# Shaping a minibinder for a response regulatory domain

The target is the response regulatory domain of hybrid signal transduction histidine kinase M from Dictyostelium discoideum.

Target sequence: NILLVEDNLVNAKIAMTVLRKHNFRVELSKNGQLAMERIKQSHSSFDLILMDIHMPVMDGITCSKLTRKFETEHGLKHLPIIALTADATTGHKNLCLEAGCNEFMSKPLDYALLISLLKKLV

Starting binder, 72 residues: SKRERILERQLRRAQRLFYLMEEIFNALAEGDGDDDDDDDDDDFLFMANMMARLSQNIEYIERELEKERERQ

Co-folded model of the target and the binder:
């Protein structure tokens, strides 16, 4: 069961369709605030988070930091977070890692690579 | 403005193309051959990748259009 955090509904539909065809259960949160609410409700129901970094309201770096804080405060395991970002610079990659992201992928996504990574991690 | 009109035309064209590709993508996702045929999955993932690129271009055009409208 994957939590997809993506504000662009077109990108979200593409991702959900691909993931569901490959037998993943996917739930969408349209921004980081909604994702945090969902994580607080049912952290144990998710196996992995796909975190879009560039979102309005709450960006993915902030959401990742808050997720890790919540997990630490409640003694929960750290869910794998794959950062999805158009900015693959070393500085930005380091920001994602410091926020608690485990992996990252550049946009536009290569869905074959995404599927391979997900099968490896779950 | 003239630039605004150019951007609006480019956006409409990209959106029409995306809509057409989406129909093909949805058909490939439902798949007549439900077996694990590598050729069918390759076509599906290829379409997904191309739609992701087009979506990114649409987002870019939308942002440029927003900037142009704010200048006015």
């Amino acid at each position: 069961n994957i939590l997809l955090v993506e504000d662009n509904l077109v990108n979200a539909k593409i991702a959900m369709t691909v993931l569901r065809k490959h037998n993943f259960r996917v739930e969408l949160s349209k921004n980081g605030q909604l994702a945090m609410e969902r994580i607080k409700q049912s952290h144990s129901s998710f196996d992995l988070i796909l975190m879009d970094i560039h979102m309005p309201v709450m960006d993915g770096i902030t959401c990742s930091k808050l997720t890790r804080k919540f997990e630490t405060e409640h003694g929960l395991k750290h869910l794998p977070i794959i950062a999805l970002t158009a900015d693959a610079t070393t500085g930005h990659k380091n920001l994602c890692l410091e926020a608690g992201c485990n992996e990252f992928m550049s946009k536009p996504l290569d869905y074959a690579l995404l599927i391979s990574l997900l099968k490896k991690l779950v | 403005s003239k630039r605004e009109r150019i951007l609006e035309r480019q956006l409409r064209r990209a959106q029409r193309l995306f809509y057409l590709m989406e129909e093909i993508f949805n058909a490939l996702a439902e798949g007549d051959g439900d077996d694990d045929d590598d050729d069918d999955d390759d076509d599906f993932l290829f379409m997904a990748n191309m739609m992701a690129r087009l979506s990114q271009n649409i987002e870019y055009i939308e942002r440029e259009l927003e900037k142009e409208r704010e200048r006015q």

The site combines a helical face, where greasy V10, I14 and V18 lie beside charged K13 and K21, with the stretch from P108 to A112. The binder covers it with two helices joined by a loop. Every structure and outcome here is computed, not measured.

Each candidate is built from, and compared with, the best design so far. Mutations always name binder residues.

## E22A and N49D

Do E22A and N49D enhance affinity, reduce it or leave it alone? They sharply reduce predicted affinity, and no reliable pose emerges. Alanine cannot keep E22's salt bridge to target K13. N49 hydrogen-bonds to target D110 and the Y111 backbone, so aspartate there may repel D110.

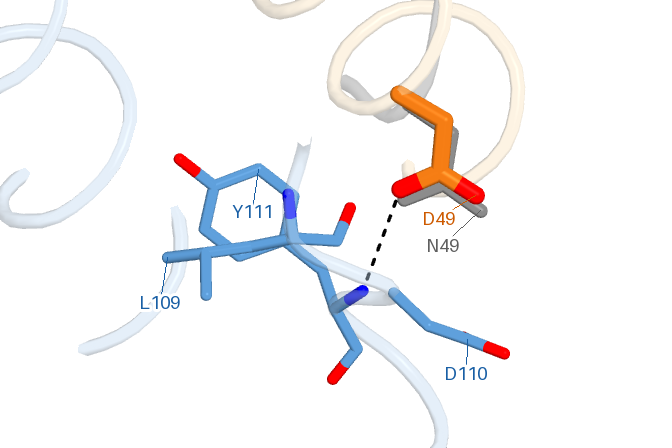
N49D beside target L109, D110 and Y111, with the old side chain gray, the new orange and the target blue. Only one of the repeated predictions is pictured each time, with dashes for its possible hydrogen bonds; only those that persist from model to model count as bonds in the text.

## D32P and R53A

What do D32P and R53A do to binding? Predicted binding holds steady, and neither is kept. Loop position 32 makes no lasting contact, while alanine on the second helix rests against target P108 as arginine does.

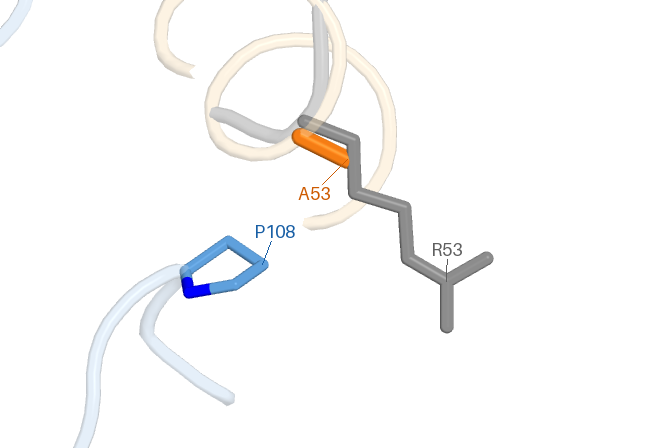
R53A beside target P108.

## F18L, G33N and S55N

Are F18L, G33N and S55N likely to hurt the interaction? No, they are predicted to help, and all are kept. S55 hydrogen-bonds to target N11; the longer asparagine also bonds to N8 and touches V10, plausibly explaining the gain. The smaller leucine at 18 retains target V10 but loses I14, and loop position 33 stays clear.

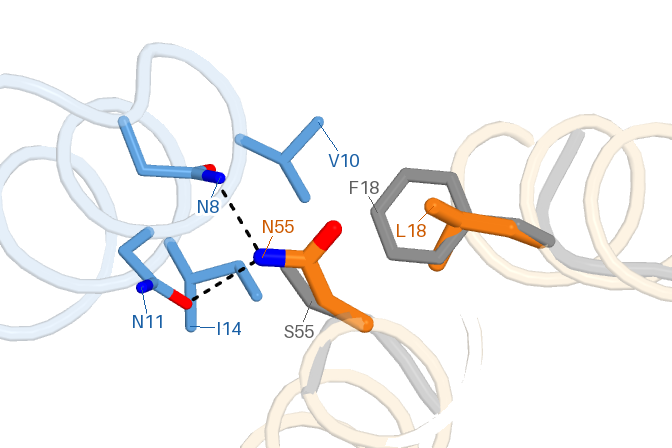
S55N and F18L with target N8, V10, N11 and I14.

## N26Q and E59V

Would N26Q and E59V leave binding unaffected? Essentially yes, by prediction, so neither is kept. Glutamine gains a hydrogen bond to target T17, but valine loses one to N8, and binder E22's salt bridge disappears. These changes may cancel.

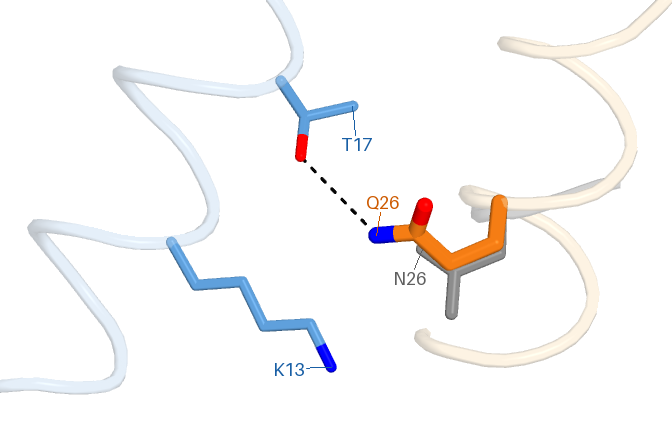
N26Q near target K13 and T17.

## N33T, D41K, Q56F and E59Q

Are N33T, D41K, Q56F and E59Q together enhancing, reducing or neutral? They are neutral for modelled affinity and are set aside. Threonine meets target K21, and phenylalanine spreads from P108 onto A86 and K107. Meanwhile, positions 41 and 59 lose their hydrogen bonds to target H22 and N8.

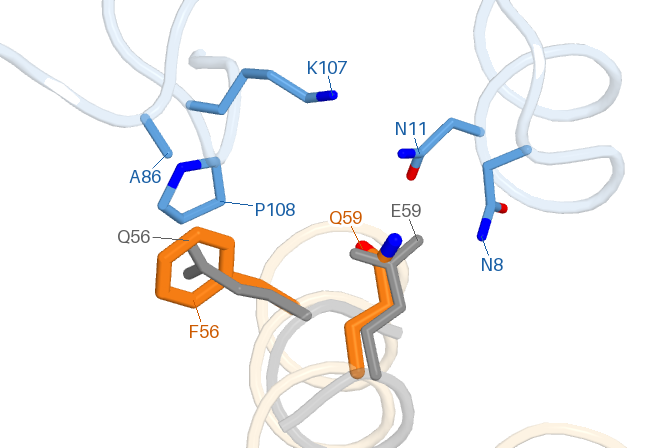
Q56F and E59Q with target N8, N11, A86, K107 and P108.

## L17K and N57E

How does binding respond to L17K and N57E? Little changes in the prediction, and neither is kept. Neither helical position holds a target contact before or after.

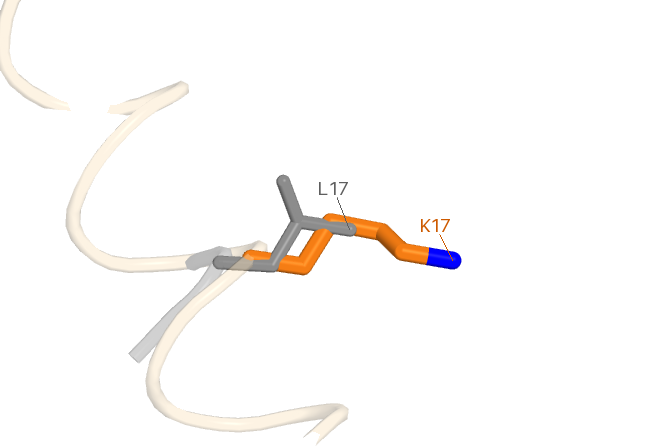
L17K, with no target residue close enough to draw.

## N26D, G31I, D32P and E59Q

Could N26D, G31I, D32P and E59Q harm the interaction? No, predicted binding improves, and all carry forward. Where N26 only grazes target K13, negatively charged aspartate forms a salt bridge. Loop residue I31 adds a backbone hydrogen bond to target K21. These gains may outweigh Q59's lost bond to target N8; P32 makes no contact.

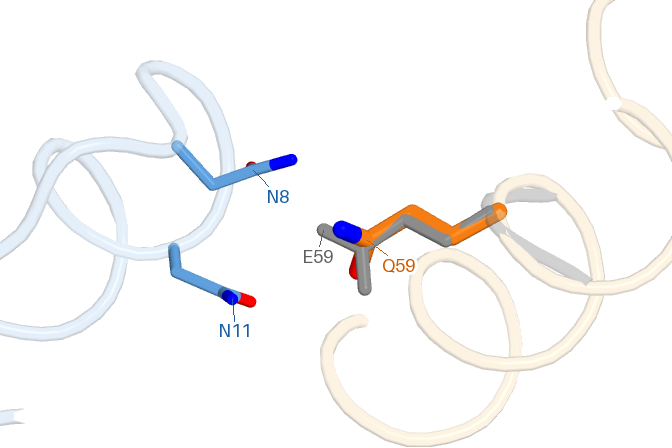
E59Q near target N8 and N11.

## L28I, D41E and L45Q

Is binding indifferent to L28I, D41E and L45Q? No, it is predicted to drop, and the candidate is discarded. Position 28 still brushes target K21, and 41 still bonds to H22. Polar glutamine may suit target A112 less than leucine does, and binder F25 also loses contact with target V18.

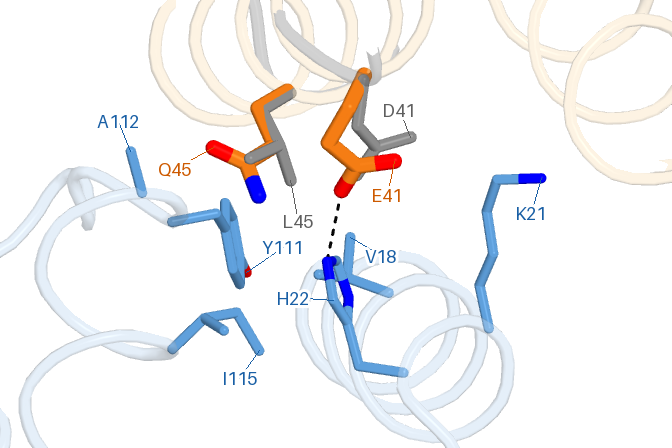
L45Q and D41E with target V18, K21, H22, Y111, A112 and I115.

## D36M and R53A

Which way do D36M and R53A move affinity, if at all? They enhance predicted affinity, and both stay. Unlike aspartate, methionine lies against target K21, and binder N33 gains a bond to that lysine's backbone. A53 retains target P108. The loop seems the likelier source, though D36M is not tested alone.

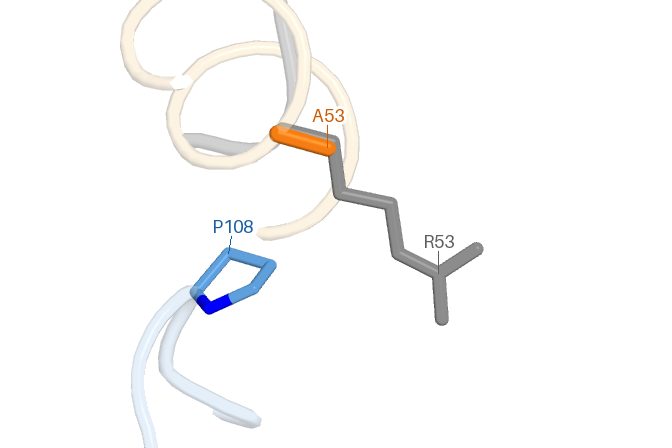
R53A against target P108.

## F25T, D41T, A48R and A52L

What happens to binding with F25T, D41T, A48R and A52L? It weakens greatly in the model, leaving no dependable pose. Threonine is probably too small to replace F25 across target I14, T17 and V18, and D41's bond to H22 is at risk. Enlarging A48 and A52, both near target Y111, may crowd the interface.

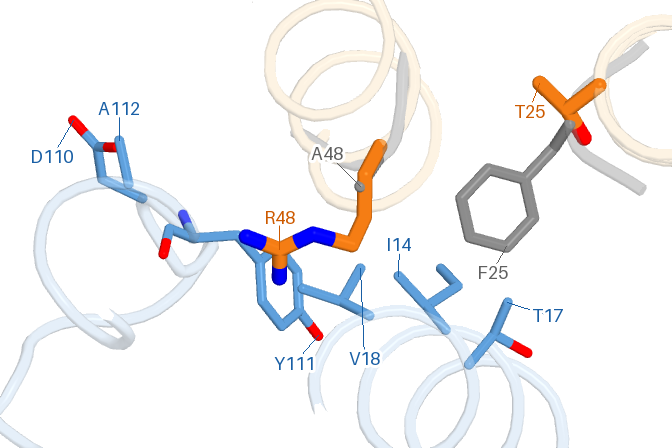
A48R and F25T laid onto the earlier design's pose, with target I14, T17, V18, D110, Y111 and A112.

## E23V, L54F and Q56F

Should E23V, L54F and Q56F hurt the interaction? No, it is expected to stay about the same, and none is kept. Positions 23 and 54 remain out of contact, while F56 adds target A86 and K107 without evident benefit.

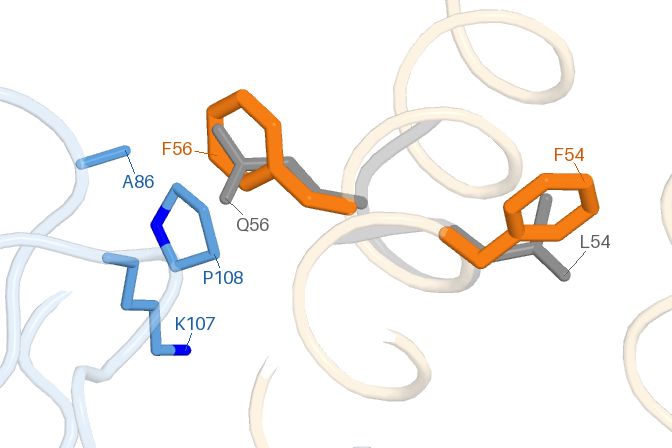
Q56F and L54F with target A86, K107 and P108.

## M21H, D34G and D37T

Do M21H, D34G and D37T leave binding as it is? No, predicted binding rises, and all are kept. None holds a target contact before or after, although binder L45 now reaches target I115. Direct contacts do not explain the gain; removing acidic residues might help the loop settle.

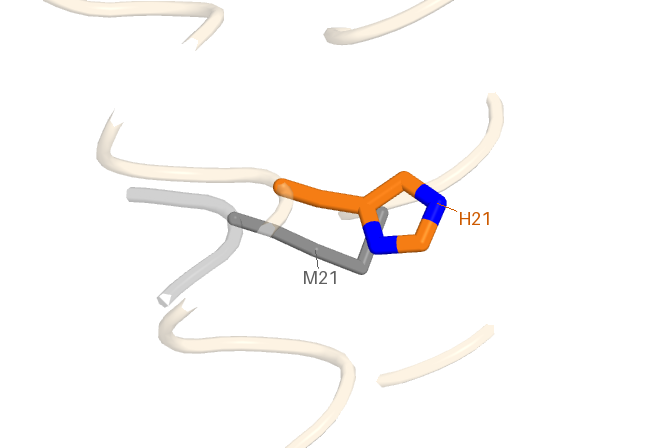
M21H, with no target residue near enough to show.

## D26Q, N49S and Q56L

Do D26Q, N49S and Q56L raise, lower or preserve affinity? They lower predicted affinity and are dropped. Uncharged glutamine loses the salt bridge to target K13, and the shorter serine keeps the Y111 backbone bond but loses D110. Either could matter. L56 retains target P108, while binder L45 trades target I115 for Y111.

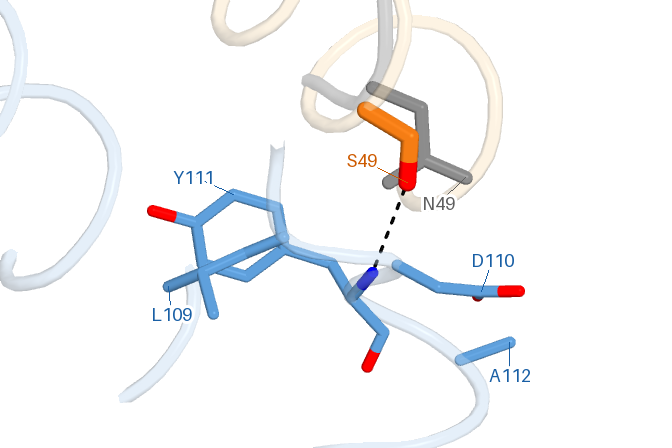
N49S with target L109, D110, Y111 and A112.

## D26W, L28Y, A29Q and A53G

What is the effect of D26W, L28Y, A29Q and A53G? Predicted binding weakens greatly, so none stays. Both salt bridges to target K13 vanish, binder F25 loses target I14, and glycine scarcely reaches P108. Y28 still only grazes target K21. New contacts from Q29 to target T17 and binder N33 to target N23 apparently cannot compensate.

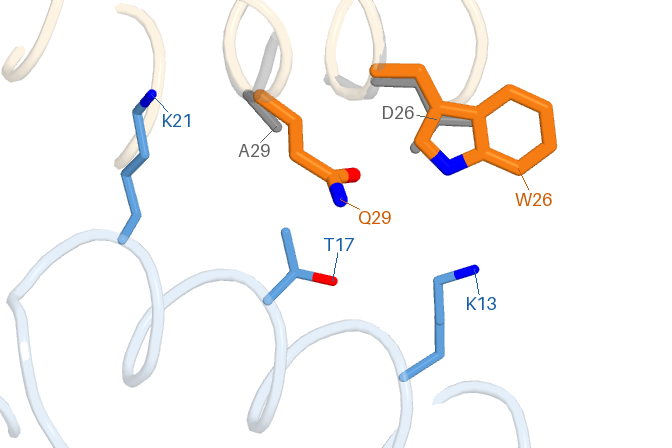
A29Q and D26W with target K13, T17 and K21.

## I6M, D43N and Q56F

Might I6M, D43N and Q56F damage the interaction? No, the prediction is about level, and they are left behind. Positions 6 and 43 stay off the target, and F56 again extends to target A86 and K107.

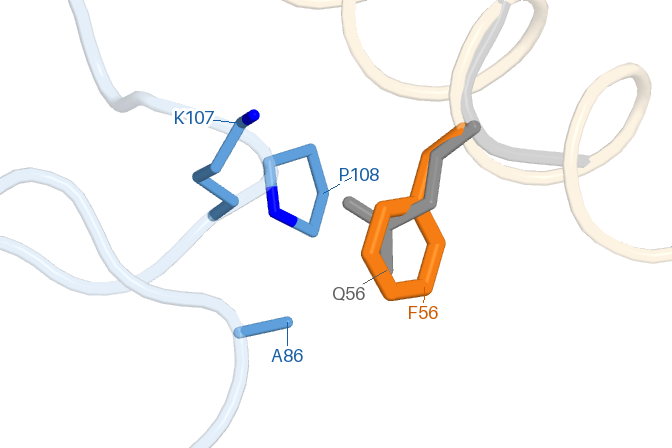
Q56F beside target A86, K107 and P108.

## E22G, A29S and A48W

Would binding be unchanged by E22G, A29S and A48W? No, it falls steeply in the prediction, with no trustworthy pose. Glycine removes a salt bridge to target K13 and may loosen the first helix, while tryptophan probably overfills the space beside target Y111. Serine's effect on the backbone bond from position 29 to target K21 is unknown.

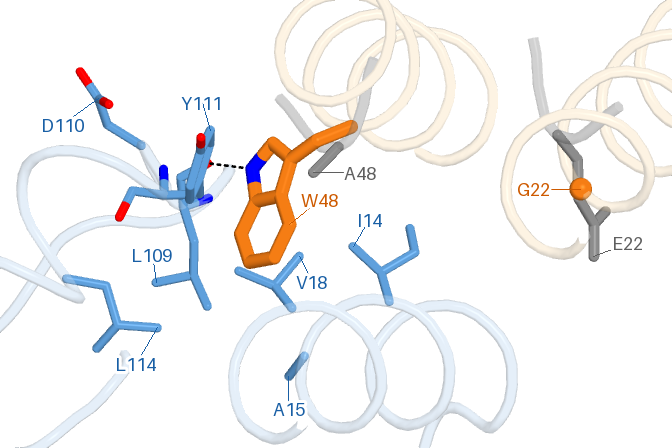
A48W and E22G with target I14, V18, D110 and Y111 among the neighbors.

## E4I and Q56F

Are E4I and Q56F favorable, unfavorable or neutral? They are neutral for predicted affinity, and neither is kept. Position 4 makes no steady contact, so F56's wider reach over target A86, K107 and P108 appears to add little.

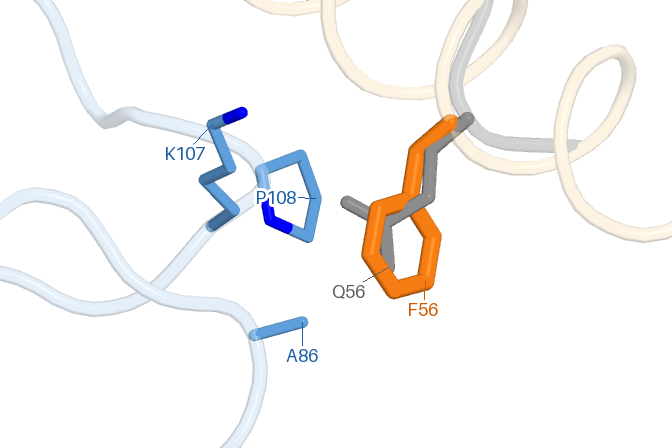
Q56F with target A86, K107 and P108.

## What this target wants

The overall best is the candidate that adds M21H, D34G and D37T to the mutations kept earlier. It has a confidently modelled interface and far better predicted binding than the start.

Final sequence: SKRERILERQLRRAQRLLYLHEEIFDALAEIPNGDMTDDDDDDFLFMANMMAALNQNIQYIERELEKERERQ

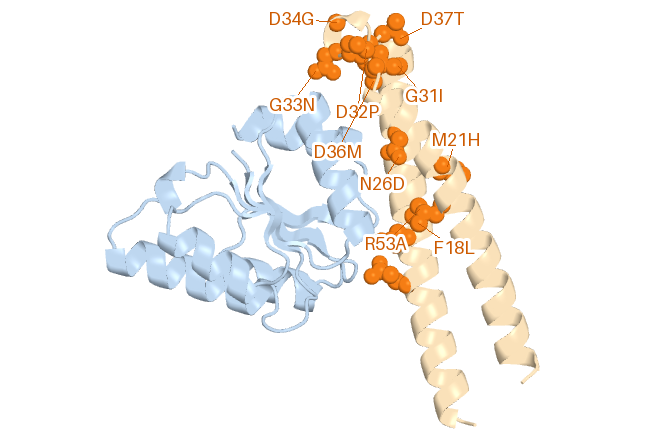
The final complex, with the target pale blue, the binder pale orange and side chains that differ from the start as orange spheres.

The predictions favor a hydrophobic center: binder L18 on target V10, F25 and F44 over T17 and V18, F25 and M51 on I14, and L45 on A112 and I115. Small alanines suit binder position 48 beside target Y111 and position 53 beside P108.

Around that center, they favor acids at binder 22 and 26 facing target K13, and asparagines at 49, for target D110 and Y111, and at 55, for N8 and N11. Binder D41 bonds to target H22, while the backbones of A29 and I31, along with N33 and M36, gather around target K21.

The predictions discourage bulk at binder 48, polar replacements at 25 or 45, replacing N49, and stripping away the acids facing target K13. Extra aromatic contact at 56 brings no evident reward. Because mutations arrive in groups, each single-position preference remains an inference.